The target was an ESAT-6-like protein from Nocardioides, possibly a single domain of it. Its site was a long, mostly hydrophobic surface formed by helices and a connecting loop, with an aromatic cluster and a few charged residues.

Target sequence: MLLFMAFQDLVTELGAIAARLHADRDRASRQVETLLDGGWSGAAATAYDEGWADWQAGADRVLDGLEAMTDLLRGVERSFVTTDRDGAAAVGRLTARLG

The binder was a 79-residue minibinder with two helices joined by a loop.

Starting sequence: MKKKKKKKKRKDKWKRLLKIAKKAVKAVAVGLEEILDIIKNGDDDEEAAKKIAKIFRSGKKNIDDIADEILDIFEDDDD

Co-folded model of the target and the binder:
């Protein structure tokens, strides 16, 4: 029970952090988009546009890594929980067919 | 002994992962406030461009370091 709650907390927190990173990235994009719509141009606007594209590529790699780790953690959690509940139900259906 | 050491190592890994994830969020948020300040100040356009480029270069390095730390977590347990 406590082990499941600890894993649940980790999975939930990692998911929330990834969602926040997505939201912060989206908010930043909209803020700059608003400035560009207001006529922001020149070398500074070009530097932002170029740097933002590179930053987004790096952020995507981090998000992919966090998602992979979250999936791994969910797999471990499912192994514990599914064996106790859904695994028992699935085995029961198979056993009834064979028996 | 082995089971105790392995359990503690695993707990430290997940705490480390949470710390790394928080770093990623912070790196995105921190650079934006500084960039918005630069835009509002009305610095010379070339000077603003240099400052913005430096912020993104530094932020890119932080993101790459974070990705490396995530990969390091994969290496420790049984590799």
């Amino acid at each position: 029970m406590l082990l499941f709650m600890a894993f649940q907390d980790l999975v939930t927190e990692l998911g929330a952090i990834a969602a926040r990173l997505h939201a912060d990235r989206d908010r930043a994009s909209r803020q700059v988009e608003t400035l560009l719509d207001g006529g922001w141009s020149g070398a500074a606007a070009t530097a932002y546009d170029e740097g933002w594209a590179d930053w987004q590529a790096g952020a995507d790699r981090v998000l992919d890594g966090l998602e992979a780790m979250t999936d791994l953690l969910r797999g471990v959690e499912r192994s514990f929980v599914t064996t106790d509940r859904d695994g028992a139900a699935a085995v029961g259906r198979l056993t009834a067919r064979l028996g | 002994m082995k089971k105790k050491k392995k359990k503690k190592k695993r707990k430290d890994k997940w705490k480390r992962l949470l710390k790394i994830a928080k770093k990623a969020v912070k790196a995105v948020a921190v650079g934006l406030e500084e960039i918005l300040d630069i835009i509002k100040n009305g610095d010379d356009d070339e000077e603003a461009a240099k400052k913005i480029a430096k912020i993104f270069r530094s932020g890119k390095k932080n993101i790459d370091d974070i990705a490396d730390e995530i990969l390091d977590i994969f290496e420790d347990d049984d590799d």

All structures and binding outcomes here were computational predictions, and none was measured in the laboratory. Each step applied swaps to the current lead, the best binder up to that point.

## Step 1: Val28 and Phe56

Binder Val28 to Ile was paired with Phe56 to Leu. Val28, in the first helix, had touched target Leu21, Asp24 and Trp55, while Phe56, in the second, had lain against target Tyr48, Gly51, Trp52 and Trp55. The pair ranked worse than the start and was dropped. The variant could not be placed reliably on the target, and this step alone could not assign blame.

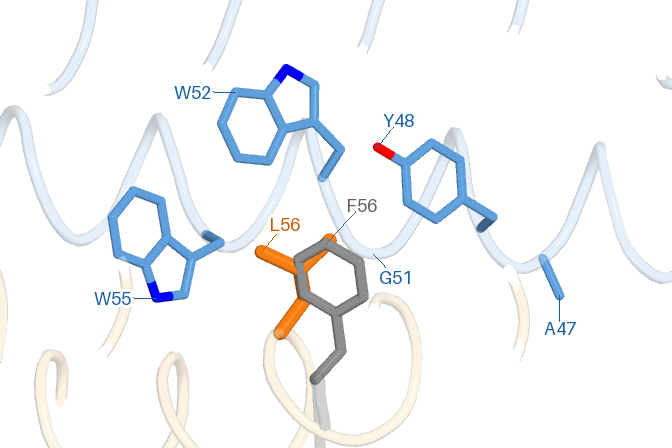
Binder Phe56 to Leu near target Tyr48, Trp52 and Trp55, with the old side chain gray, the new one orange and target residues blue. In every panel, a dashed line is a polar contact in that particular model; the discussion ignores those that don't recur across predictions.

## Step 2: Phe56

Binder Phe56 to Tyr added a hydroxyl to the ring facing the target's aromatic cluster. The swap was predicted to impair binding, so the start remained the lead. Again no dependable arrangement emerged. Possibly the hydroxyl lacked room or a hydrogen-bond partner.

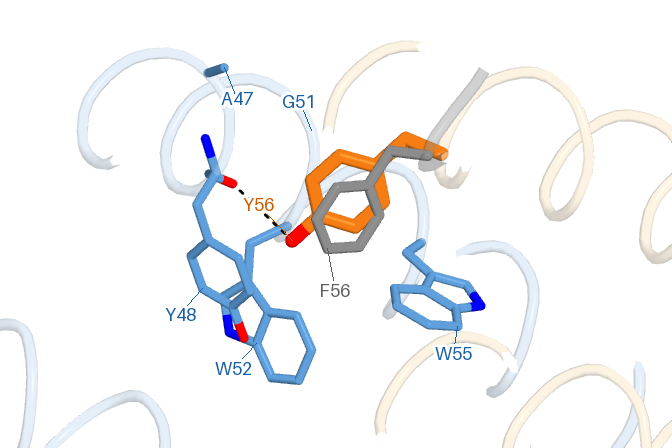
Binder Phe56 to Tyr beside target Tyr48, Gly51, Trp52 and Trp55.

## Step 3: Ile39

Binder Ile39 to Gly removed a side chain that had rested on target Leu35 and Trp40, near the end of the binder's first helix. The modelled interface improved, and this variant became the current lead.

Gly39 only grazed the target. Elsewhere, binder Trp14 gained target Phe7 and binder Leu32 gained target Asp24 and Trp55, although some other contacts disappeared. Less bulk or more backbone freedom near the loop may have let the helix settle better.

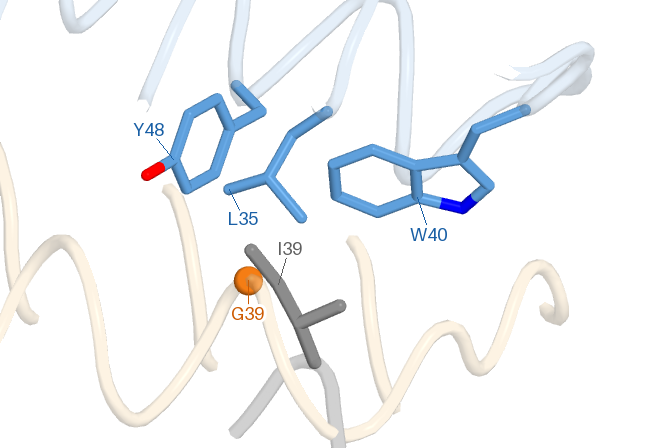
Binder Ile39 to Gly beside target Leu35, Trp40 and Tyr48.

## Step 4: Lys60

Binder Lys60 to Asp reversed a charge in the second helix that had touched target Asp54. This was expected to reduce affinity and was not kept. Asp60 still met the same aspartate, so repulsion had probably replaced a favorable pairing of opposite charges.

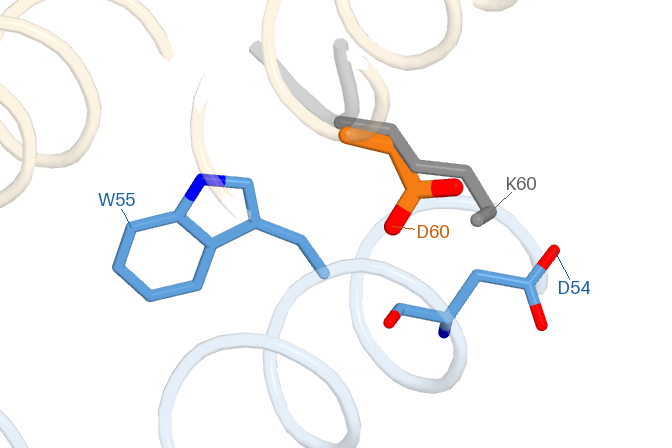
Binder Lys60 to Asp near target Asp54 and Trp55.

## Step 5: Val28 and Asp44

Binder Val28 to Trp came with Asp44 to Phe. Val28 had contacted target Leu21 and Trp55, and Asp44, in the binder's loop, had brushed target Trp40, Ser41, Ala43 and Ala44. The variant ranked far worse and was discarded. It had no trustworthy placement on the target. Either large ring might have crowded the interface, but neither was tested alone.

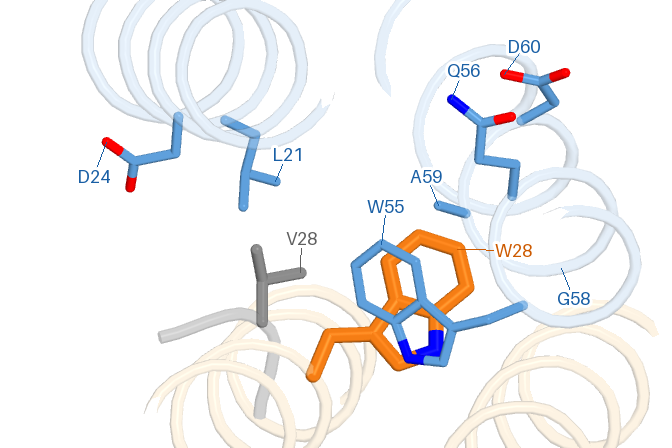
Binder Val28 to Trp, laid onto the earlier design's pose, near target Leu21, Asp24 and Trp55.

## Step 6: Leu17

Binder Leu17 to Pro altered a first-helix residue lying against target Leu14 and Met69. The swap was predicted to be tolerated, ranking about level, and the lead stayed unchanged. Proline kept both contacts, while the binder's loop traded a hydrogen bond with target Trp40 for one with target Ala43. Since proline usually disturbs helices, the retained packing only partly explained this tolerance.

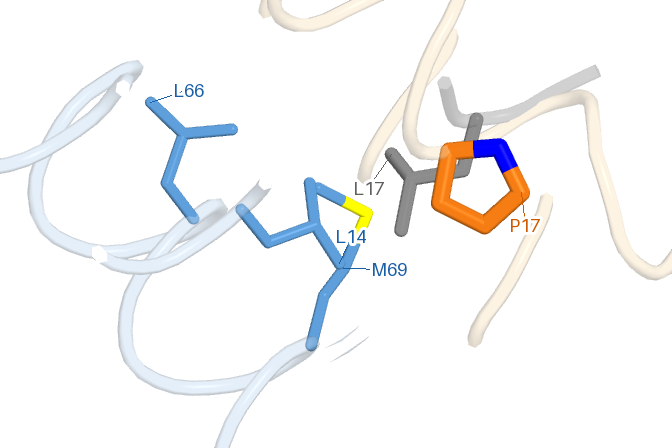
Binder Leu17 to Pro beside target Leu14, Leu66 and Met69.

## Step 7: Ile63

Binder Ile63 to Tyr enlarged a second-helix side chain that had touched target Trp55 and Gly58. The modelled interface deteriorated, and isoleucine stayed. Tyrosine added a hydrogen bond to target Trp55 and reached target Ala59 and Val62, but binder Ile35, Lys60 and Ile70 lost target Trp52, Asp54 and Val62, respectively. The ring's local gains apparently came at the expense of packing elsewhere.

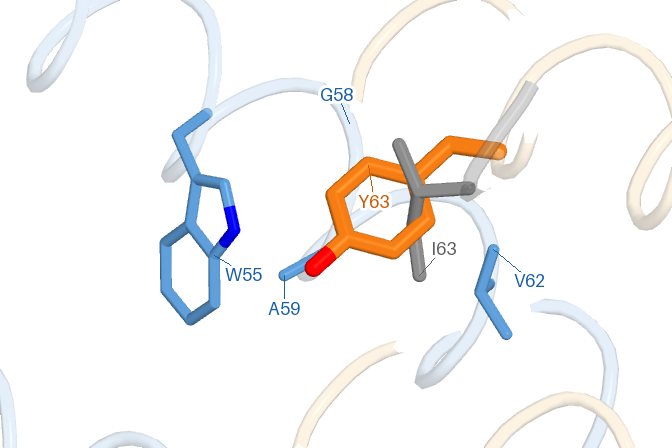
Binder Ile63 to Tyr among target Trp55, Gly58, Ala59 and Val62.

## Step 8: Ile70

Binder Ile70 to Ser changed a second-helix residue seated on target Val62, Gly65 and Leu66. Predicted to be damaging, the swap was left behind. Serine made no consistent contact, probably because it was too short and polar to cover this nonpolar patch.

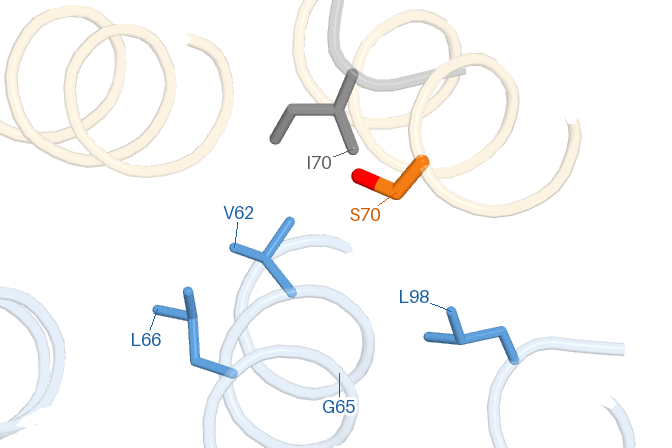
Binder Ile70 to Ser near target Val62, Gly65 and Leu66.

## Step 9: Phe56

Binder Phe56 to Leu was now tried alone, where the ring had met target Tyr48, Gly51, Trp52 and Trp55. It ranked worse than the current lead, which stood. Leucine retained target Tyr48 and Gly51 but missed both tryptophans, suggesting that this position needed the ring's reach and flat face as well as its hydrophobicity.

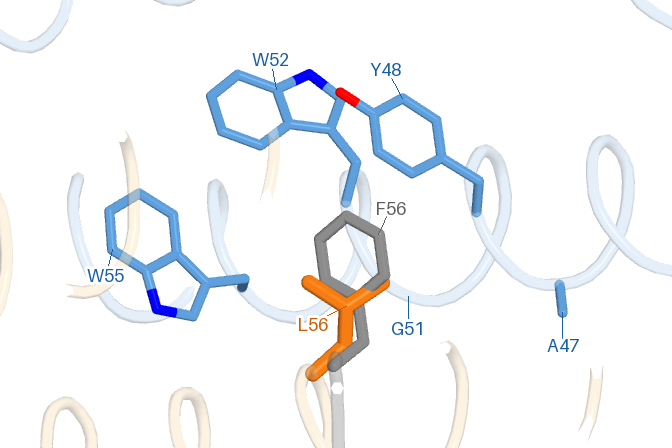
Binder Phe56 to Leu beside target Tyr48, Gly51, Trp52 and Trp55.

## Step 10: Trp14 and Asp44

Binder Trp14 to Leu was combined with Asp44 to Glu. Trp14, in the first helix, had touched target Phe7, Leu10 and Leu73, while Asp44 had skimmed the target's loop region. Together they were expected to enhance affinity, and both entered the current lead.

Binder Leu14 kept target Phe7 and Leu10, and binder Leu18 regained target Leu14. Binder Glu44 lay against target Trp40 and Ser41, hydrogen-bonded to the latter's backbone, and made backbone-to-backbone hydrogen bonds with target Ala43 and Ala44. The longer acid may have helped fasten the loops together, although the contributions of the two swaps could not be separated.

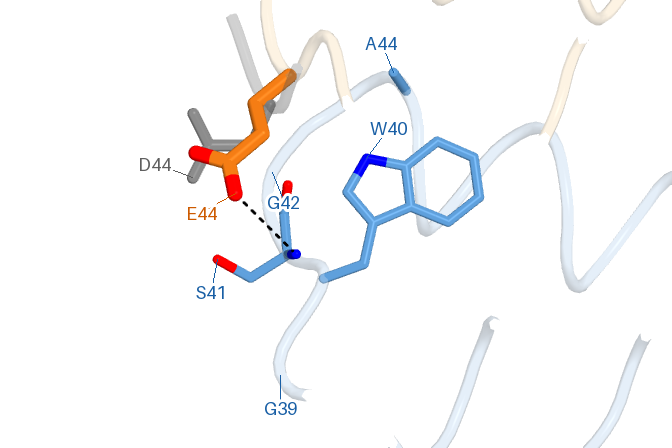
Binder Asp44 to Glu near target Trp40, Ser41, Gly42 and Ala44.

## Step 11: Phe56

Binder Phe56 to Leu was repeated on the new lead, whose ring still touched target Tyr48, Gly51, Trp52 and Trp55. It was predicted to impair binding, and phenylalanine was retained. Both tryptophan contacts vanished again, and binder Leu14 lost target Leu10. The repetition strengthened the inference that the ring mattered.

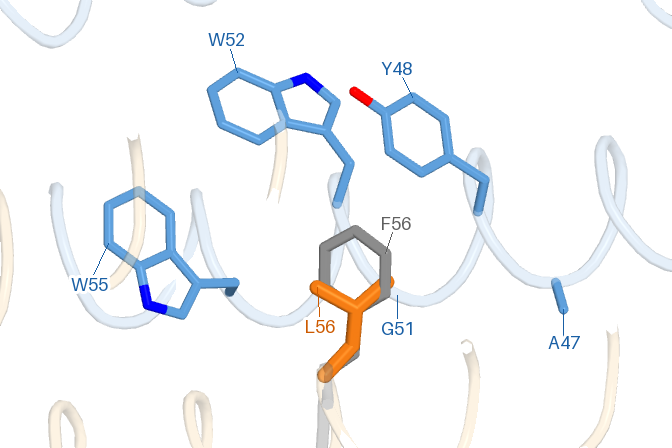
Binder Phe56 to Leu facing target Ala47, Tyr48, Gly51, Trp52 and Trp55.

## Step 12: Gly39

Binder Gly39 to Ala added a methyl group where glycine had made only faint contact with target Leu35, Trp40 and Tyr48. The modelled interface deteriorated, so glycine stayed. Alanine pressed against target Leu35 and Tyr48, but binder Leu14 and Leu18 lost target Phe7 and Leu14, respectively. Glycine had now outranked both isoleucine and alanine, perhaps because even a small side chain here changed how the helix sat.

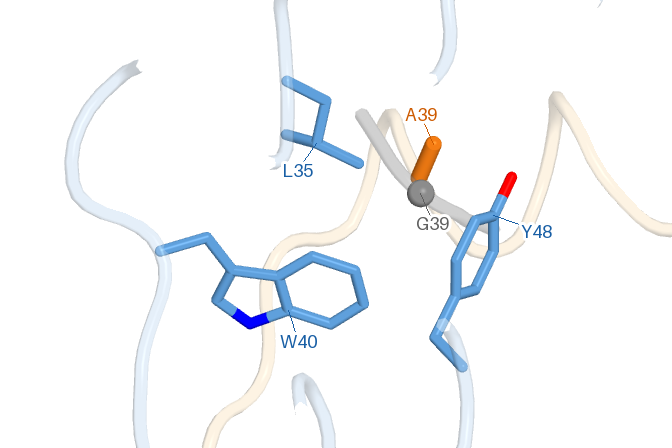
Binder Gly39 to Ala beside target Leu35, Trp40 and Tyr48.

## Step 13: Lys15 and Ile52

Binder Lys15 to Leu accompanied Ile52 to Met. Lys15, in the first helix, had made no lasting contact, whereas Ile52, in the second, had nestled among target Trp40, Ala44, Ala47 and Tyr48. The combination ranked worse and was dropped. Leu15 also found no stable partner, and Met52 lost target Ala47. Flexible methionine may have fitted less snugly than branched isoleucine, but the other swap could have contributed.

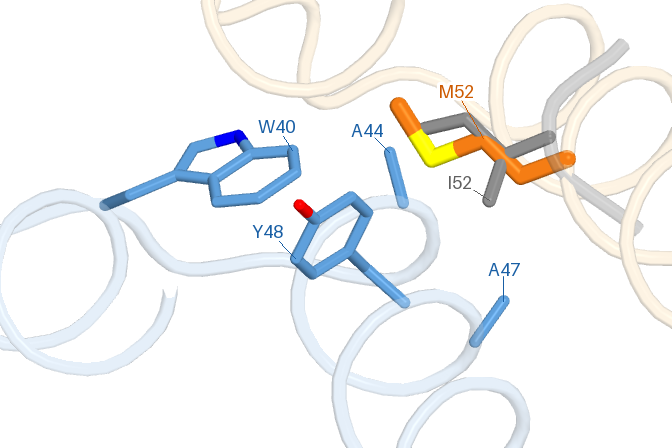
Binder Ile52 to Met among target Trp40, Ala44, Ala47 and Tyr48.

## Step 14: Phe74

Binder Phe74 to Leu removed a ring late in the second helix that had touched target Met69, Leu72 and Leu94. Predicted binding was essentially unchanged, and the swap was not adopted. Of those partners, leucine kept only Met69, which suggested that the ring's additional contacts contributed little.

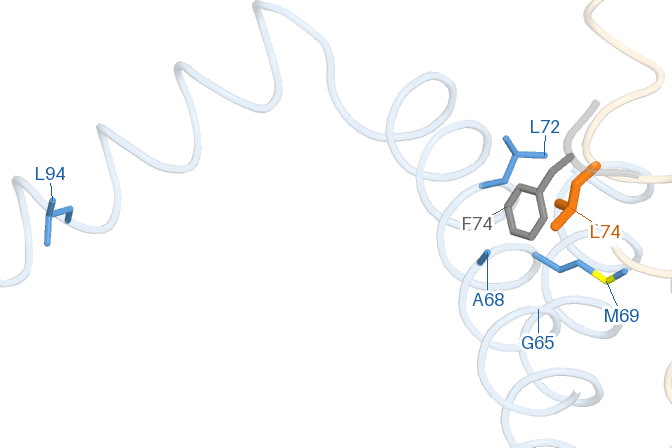
Binder Phe74 to Leu near target Ala68, Met69, Leu72 and Leu94.

## Step 15: Leu17

Binder Leu17 to Thr put a smaller, more polar residue where leucine had met target Leu14 and Met69. The swap was predicted to be advantageous and joined the current lead.

The binder shifted on the target, leaving Thr17 against target Met69 and Leu73. Binder Ile20 and Ala21 gained target Met69, and binder Leu14 moved from target Leu10 to Val76, while binder Leu18 left target Glu13 and Leu14. The benefit plausibly came from this repacking, which had not occurred with proline at the same position.

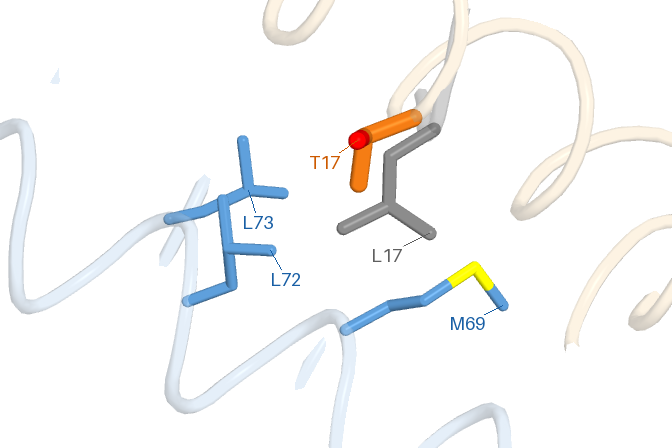
Binder Leu17 to Thr, with the old binder laid onto the new pose, near target Met69, Leu72 and Leu73.

## Step 16: Ile63

Binder Ile63 to Tyr was tried in the shifted complex, where isoleucine touched target Trp55, Gly58, Ala59 and Val62. It ranked about the same, and the lead was kept. Tyrosine had the same partners, while binder Leu32, Ile35 and Ile70 lost target Trp52, Tyr48 and Val62, respectively. The contacts did not clearly explain why a previously unfavorable swap was now tolerated.

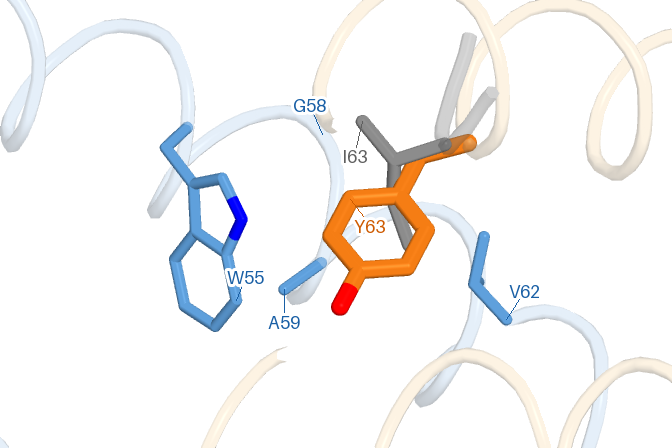
Binder Ile63 to Tyr beside target Trp55, Gly58, Ala59 and Val62.

## What the predictions favored

The best design came from step 15 and carried Trp14 to Leu, Leu17 to Thr, Ile39 to Gly and Asp44 to Glu. It ranked far better than the start, and its interface was predicted with confidence.

Final sequence: MKKKKKKKKRKDKLKRTLKIAKKAVKAVAVGLEEILDIGKNGDEDEEAAKKIAKIFRSGKKNIDDIADEILDIFEDDDD

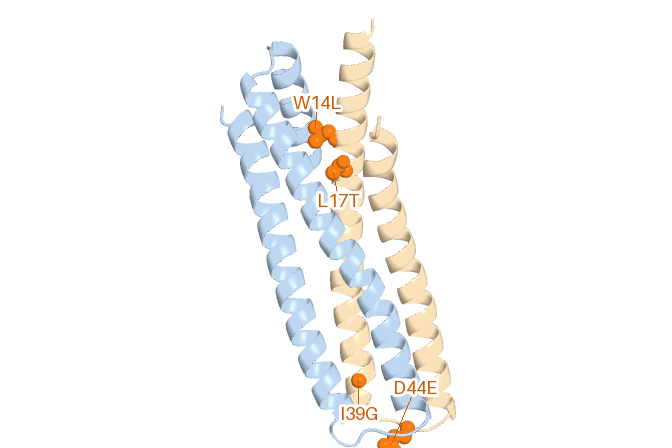
The final complex, with the target pale blue, the binder pale orange and side chains differing from the start as orange spheres.

The predictions favored a continuous hydrophobic face on both binder helices. In the first, Ala21, Val25, Val28, Leu32, Ile35 and Leu36 supplied much of the packing, though none was varied alone. In the second, the clearest preferences were phenylalanine at 56, against the target's aromatic cluster, and a substantial nonpolar side chain at 70. Isoleucine suited binder positions 52 and 63, and position 74 accepted phenylalanine or leucine.

Around that face, the favored binder had threonine at 17, glycine at 39 and lysine at 60, opposite target Asp54, and it kept a salt bridge from its Asp64 to target Arg61. Leucine at 14 and a loop-binding glutamate at 44 were favored as a pair.

The binder changes to avoid, by these predictions, were leucine or tyrosine at 56, added bulk at 39, a negative charge at 60, a small polar residue at 70, and large aromatics at 28 and 44 together. Tyrosine at 63 was neutral at best. Extra contacts at one residue did not ensure better predicted binding, which seemed to depend more on how both helices sat along the site.